Minibinder edits against a glycoside hydrolase family 13 Ig-like domain

The binder covered two neighbouring stretches of its target: the N-terminal segment with its short helix, and a strand and loop at the C-terminal end of the sequence shown. The target was the glycoside hydrolase family 13 N-terminal Ig-like domain-containing protein of Aerococcus christensenii, possibly just one domain of it, and the binder was a 94-residue miniprotein. All structures and binding effects described here came from computation, not from measurement.

Target sequence: MEITSVYHRPESEFAYLYDEKTMHIRLRTQKGDMRGARLHYGDISIFYLKGYEHCVPMQKILIDKYYDYFESKVKVSHHRIQYIFELEGQSGFKLLYGD

Starting binder: GRYRFSFRASRPNDLTIRAELQRLAPSSGADWALDFEYTVTSRRGGRSRRRRRKFGILFNTDDEAKALALARDVIRQVPEKYGATDDGYSEEEQ

The two are predicted to dock like this:
């Protein structure tokens, strides 16, 4: 597992509003490292009460020479959510990535 | 079952790593958690860029020596990635 290849950046092509109700969230990983990815997210306005109440799969949308790219398209009531990434590795370990 | 790790290098870039390996309660769904954080500061053409990354890694083993080996393997990836040559490594059982 190449942990240093894991990449995300808010307010970029990795996290943006597609329209008024939809946000695209993306994550880069080393090609072939991860069997799957999930996004845990919650509405920032109620995060104090409910935390990461949603968990959705992420789809591999692109593979380039060095990296895999995962994406979820999530419904939002407004453009502010908090989220973390859950990655399942090939060797059965689990990586949690986020702030 | 609780270990703290640190690493420091100043060449070629400033690099700091902090990690903690902890055995989890049986109800947690995993045997071990590694909390892992690094900061690298690089300079190019008089410019300085600081990057911070944080990870949590969950894994299963009934062998504490194997858990330590996995933690050390993860921790060493960052110095290897950045070509760090100064080594201020420490490892402490809590």
């Amino acid at each position: 597992m190449e942990i240093t290849s894991v990449y995300h950046r808010p307010e970029s092509e990795f996290a943006y509003l597609y329209d008024e109700k939809t946000m695209h969230i993306r994550l880069r990983t080393q090609k072939g490292d991860m069997r799957g990815a999930r996004l845990h997210y919650g509405d920032i306005s109620i995060f104090y009460l409910k935390g990461y109440e949603h968990c959705v799969p992420m789809q591999k949308i692109l593979i380039d020479k060095y990296y895999d790219y995962f994406e979820s398209k999530v419904k939002v009531s407004h453009h502010r959510i908090q989220y973390i990434f859950e990655l399942e590795g090939q060797s059965g370990f689990k990586l949690l990535y986020g702030d | 079952g609780r270990y703290r790790f640190s690493f420091r290098a100043s060449r070629p870039n400033d690099l700091t790593i902090r990690a903690e390996l902890q055995r989890l309660a049986p109800s947690s769904g995993a045997d071990w958690a590694l909390d892992f954080e690094y900061t690298v500061t690089s300079r190019r053409g008089g410019r300085s860029r600081r990057r911070r990354r944080k990870f949590g890694i969950l894994f299963n083993t009934d062998d504490e020596a194997k858990a330590l080996a996995l933690a050390r393997d993860v921790i060493r990836q960052v110095p290897e990635k950045y070509g760090a040559t100064d080594d201020g490594y420490s490892e402490e059982e809590q």

At the start, the binder's fourth strand paired with the target strand, with backbone hydrogen bonds from binder Gly56 to target Leu96 and from binder Leu58 to target Lys94. Binder Phe55 lay among target Ile3, Val6, Leu95 and Tyr97, flanked by binder Arg53 and Ile57. Phe36 in the binder's third strand and Val74, Gln77 and Lys81 in its first helix covered the target's N-terminal segment. Each candidate was made from, and compared with, the best design so far, called the reference.

1. G56Q was predicted to be beneficial. In the binder's fourth strand, Gly56 had offered target Leu96 only a backbone hydrogen bond. Glutamine kept that bond and laid its side chain against the leucine, while binder Ile57 gained contact with target Phe93. The added surface probably helped, as may replacing a flexible glycine with a residue better suited to a strand. This candidate became the reference.

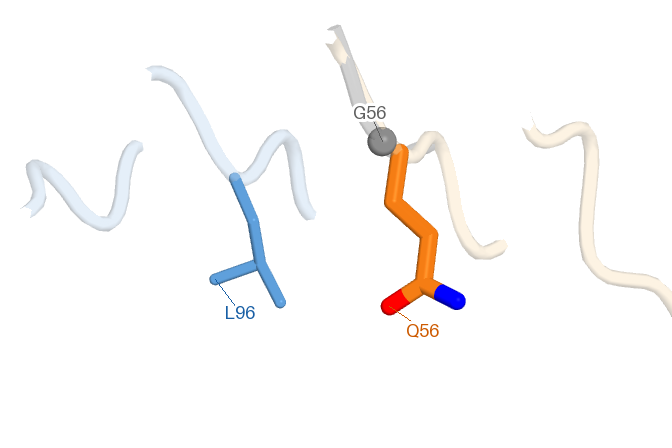
G56Q beside target Leu96, with the old residue in gray, the new one in orange and the target in blue. These views use one predicted model apiece and draw its polar contacts as dashes; the text goes by what most predictions agree on, which may be fewer bonds.

2. L58V was predicted to be strongly deleterious. Binder Leu58 had bonded to the backbone of target Lys94 and rested against that residue, but with valine the binder could not be placed reliably. Valine generally suits strands, so its shorter reach toward the lysine's hydrocarbon stem was a likelier cause than backbone preference. Leu58 stayed.

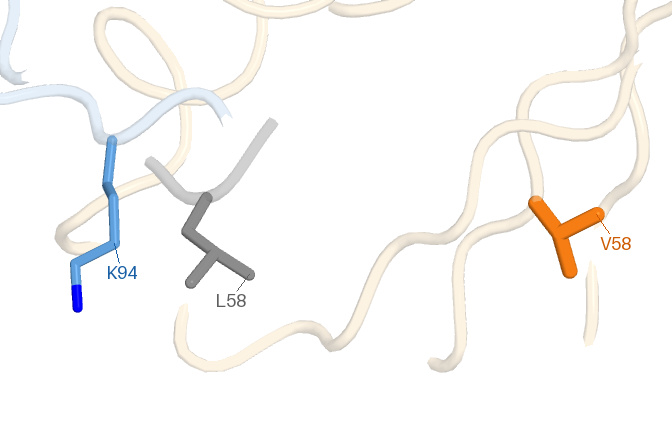
L58V overlaid on the reference pose, with target Lys94.

3. For R52K, the prediction was neutral. Arg52, in the binder's fourth strand, had only grazed target Asp99, and lysine kept the positive charge without holding any lasting contact. Elsewhere, binder Phe59 and Leu70 settled against target Phe93, with no net advantage. The edit was not carried forward.

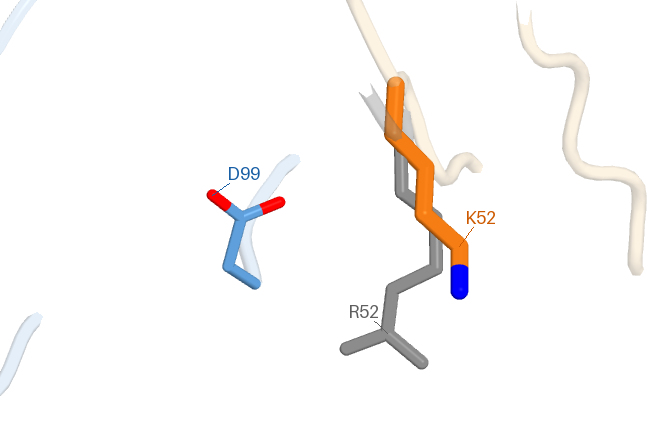
R52K shown with target Asp99.

4. Together, R52E and K81L were predicted to be strongly deleterious. Binder Glu52 lost the arginine's faint contact with target Asp99 and may have been repelled by that acid. In the binder's helix, Leu81 still met target Thr4 but could not reproduce the lysine's hydrogen bond to its backbone. The cost could not be assigned to either edit, and both were dropped.

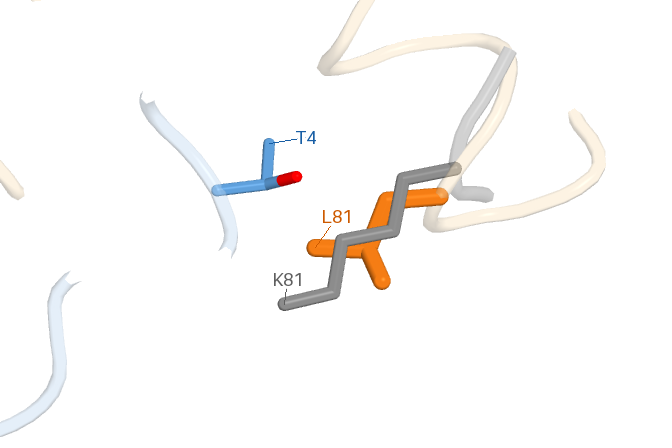
K81L next to target Thr4.

5. K54Q had a strongly deleterious predicted effect. Binder Lys54 had extended the strand pairing through a backbone hydrogen bond to target Gly98, whereas the candidate gave no dependable arrangement of the two chains. Glutamine can make the same backbone bond, so that contact did not explain the result. Losing a positive charge near the target's acidic end may have mattered. The reference kept Lys54.

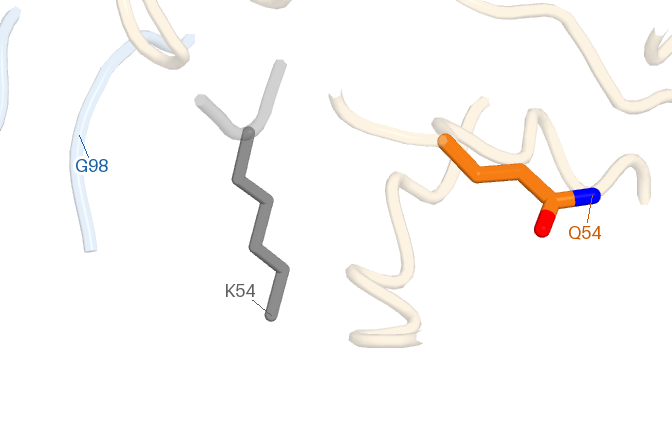
K54Q superimposed on the reference pose, with target Gly98.

6. The pair R53K and F59Y was predicted to be neutral. In the binder's fourth strand, Lys53 preserved the arginine's hydrogen bond to target Tyr97 and also leaned against that residue. Binder Tyr59 made fuller contact with target Phe93 than phenylalanine had. These conservative edits added contact without a discernible gain, and neither was adopted.

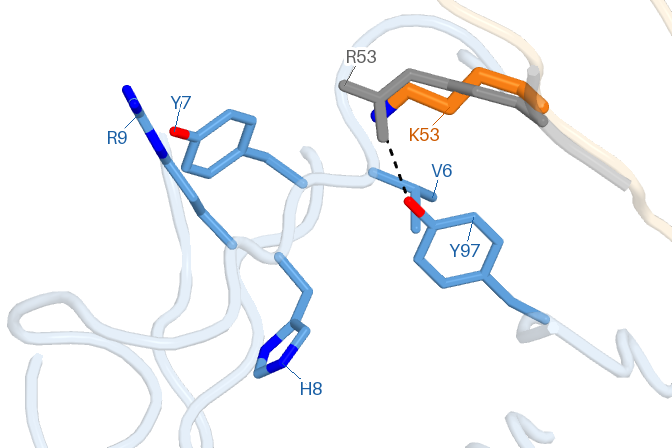
R53K with target Val6, Tyr7, His8, Arg9 and Tyr97.

7. Combining F55L with I57M was predicted to be deleterious. Binder Phe55 had bridged both target stretches, but leucine held only Leu95 and Tyr97 and gave up Ile3 and Val6. Binder Met57 retained the isoleucine's contact with target Phe93 while trading Leu95 for Met1. A smaller side chain beside a more flexible one plausibly filled this hydrophobic patch less well, although their effects were not separated. Both edits were discarded.

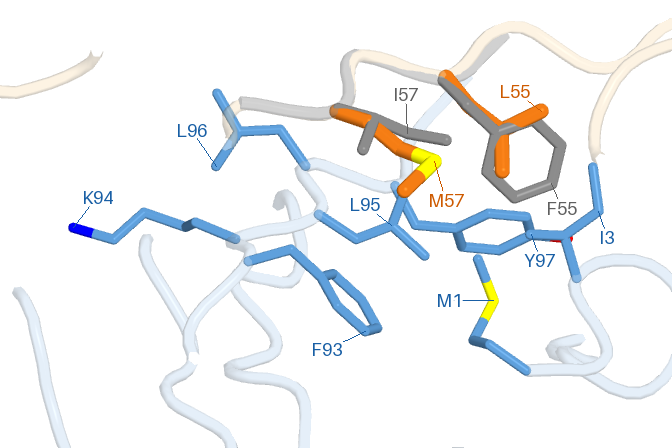
F55L and I57M among target Met1, Ile3 and Phe93 through Tyr97.

8. K81F was deleterious in the prediction. The new ring on the binder's helix remained against target Thr4, but the lysine's hydrogen bond to the Thr4 backbone was gone. A wholly nonpolar side chain may be a poor partner for this polar spot, a reading also consistent with the candidate that carried Leu81. The reference was unchanged.

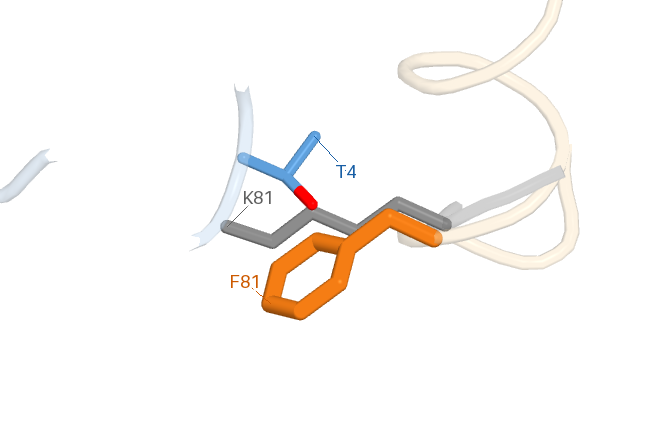
K81F alongside target Thr4.

9. The candidate with F36Y and L58A was predicted to be strongly deleterious. Binder Phe36 had contacted target Ile3, and binder Leu58 had lain along target Lys94. After the edits, the complex was too uncertain for contacts to be read. Shortening Leu58 was a reasonable suspect given the valine result, but this candidate did not isolate it. Neither edit was kept.

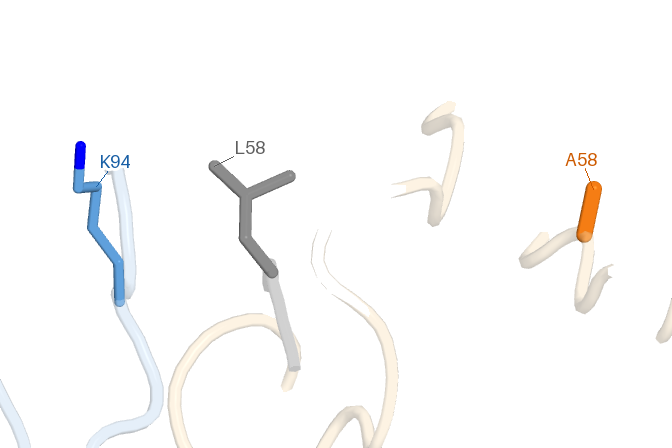
L58A placed on the reference pose, with target Lys94.

10. V74L came out as neutral in the prediction. Val74, in the binder's helix, had sat against target Ile3, whereas the longer leucine only skimmed target Met1 and Ile3. Binder Phe55 and Gln77 also lost their packing with Ile3, while binder Phe59 and Leu70 gained contact with target Phe93. The gains and losses seemed to cancel, and Val74 remained.

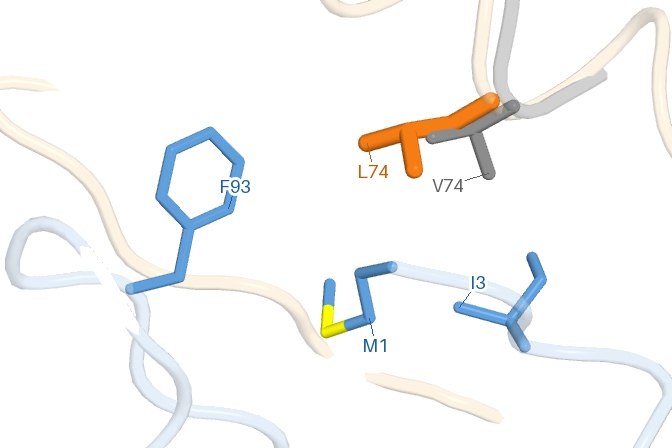
V74L with target Met1, Ile3 and Phe93.

11. R51Y with K54E was predicted to be deleterious. In the binder's fourth strand, Arg51 had no persistent partner, and tyrosine there only brushed target Tyr7. Binder Glu54 lost the backbone bond to target Gly98, leaving glancing contacts with target Leu96, Tyr97 and Gly98. Alongside K54Q, this suggested that lysine helped secure this end of the pairing, though Tyr51 may have contributed to the outcome. The pair was set aside.

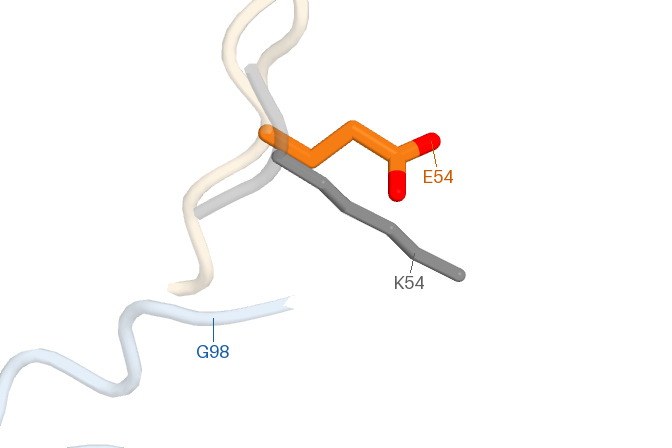
K54E near target Gly98.

12. The predicted effect of Q77E was neutral. From the binder's helix, Gln77 had hydrogen bonded to the backbone of target Met1 and Ile3. Glutamate bonded instead to the backbone of target Glu2 and Ile3 and rested against both, bringing its negative charge close to that of Glu2. Binder Lys81 also lost its bond to target Thr4. The new contact may have offset these costs, and the reference retained Gln77.

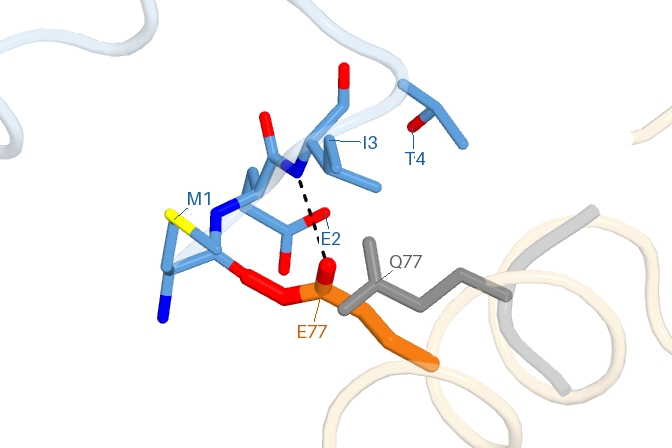
Q77E beside target Met1, Glu2, Ile3 and Thr4.

13. I57W and V78G were jointly predicted to be strongly deleterious. Binder Ile57 had fitted against target Phe93 and Leu95, and binder Val78 had just reached target Thr4. No trustworthy binding mode emerged for the candidate. Tryptophan may have crowded the strand interface, glycine may have weakened the binder's helix, or both. Neither went forward.

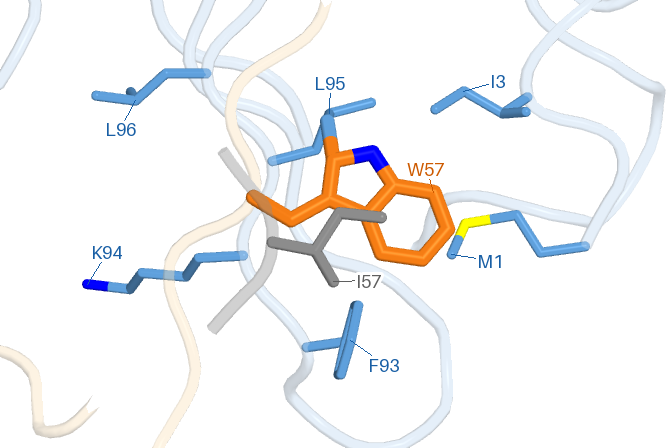
I57W overlaid on the reference pose, with target Met1, Ile3 and Phe93 through Leu96.

14. F36Y combined with V78Y was predicted to be neutral. Binder Tyr36 maintained the phenylalanine's contact with target Ile3. In the binder's helix, Tyr78 covered target Ile3 and Thr4, where valine had hardly reached Thr4, but binder Ile57 lost contact with target Phe93. Tolerance of Tyr36 here pointed further toward L58A as the likely problem in candidate 9. The reference stayed as it was.

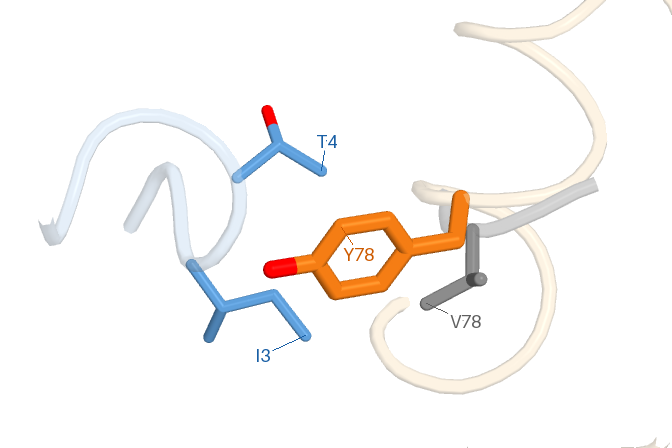
V78Y next to target Ile3 and Thr4.

15. For Q56E, the predicted effect was strongly deleterious. Binder Gln56 had provided both a backbone bond and side-chain contact to target Leu96, but with glutamate the binder's position became uncertain. The two side chains are nearly the same shape, so charge was the probable cause, perhaps through the cost of partly burying a carboxylate against leucine. Gln56 was retained.

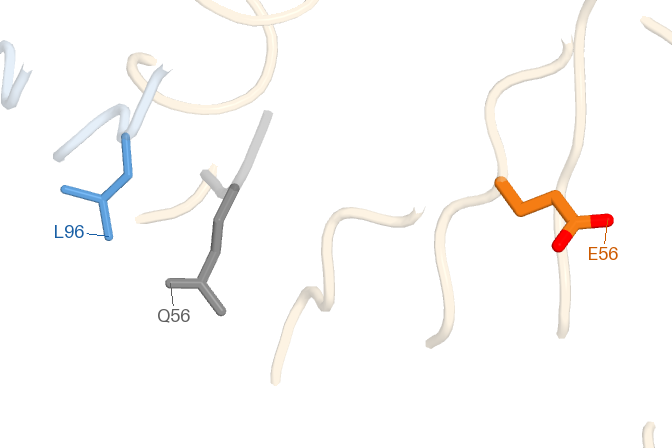
Q56E superimposed on the reference pose, with target Leu96.

16. F59W together with K81H was predicted to be beneficial. In the binder's fourth strand, the larger ring of Trp59 lay against target Phe93, which Phe59 had only grazed, although binder Ile57 lost its own contact there. Binder His81 stayed on target Thr4 without the lysine's backbone hydrogen bond, so that bond was evidently dispensable in this setting. Broader aromatic contact may have helped, and histidine kept some polarity that leucine and phenylalanine lacked, but neither edit was tried alone. Both entered the reference.

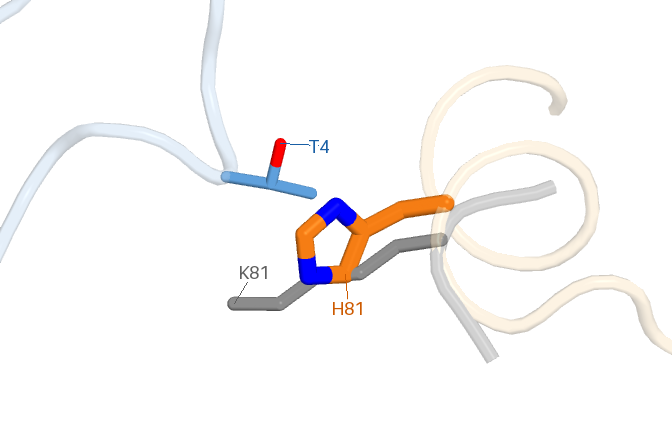
K81H beside target Thr4.

The best design overall was candidate 16, carrying G56Q, F59W and K81H. It was predicted to be far better than the starting binder, and its interface was modelled with confidence.

Final binder: GRYRFSFRASRPNDLTIRAELQRLAPSSGADWALDFEYTVTSRRGGRSRRRRRKFQILWNTDDEAKALALARDVIRQVPEHYGATDDGYSEEEQ

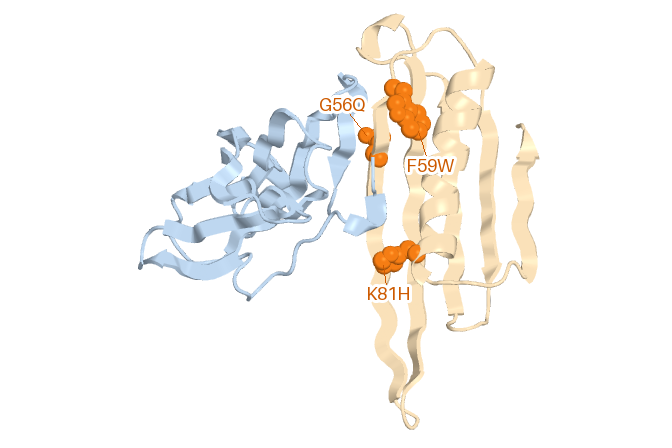
The whole final complex, with the target in pale blue, the binder in pale orange and the side chains that differ from the start as orange spheres.

Against this target, the predictions favored a binder strand paired with the backbone at target Lys94 and Leu96, with hydrophobic side chains covering the adjoining patch. In the best design, binder Phe55 bridged target Ile3, Val6, Leu95 and Tyr97, supported by binder Ile57 on Leu95 and binder Phe36 on Ile3. Along that binder strand, they favored a long basic residue at 53 for target Tyr97, lysine at 54, uncharged glutamine at 56 and the full reach of leucine at 58. On the binder's helix, a hydrogen-bonding side chain at 77 suited the target's N-terminal backbone. Binder Trp59 on target Phe93 and binder His81 on target Thr4 were favored as a pair.

Extra contact alone often brought no predicted gain. The clearest things to avoid in the binder were shortening Leu58, removing the positive charge at 54, placing an acid at 56 and putting a purely nonpolar residue at 81. Shrinking Phe55, replacing Ile57 with methionine or tryptophan, an acid at 52 and glycine at 78 also looked unfavorable, although each was seen only in combination with another edit.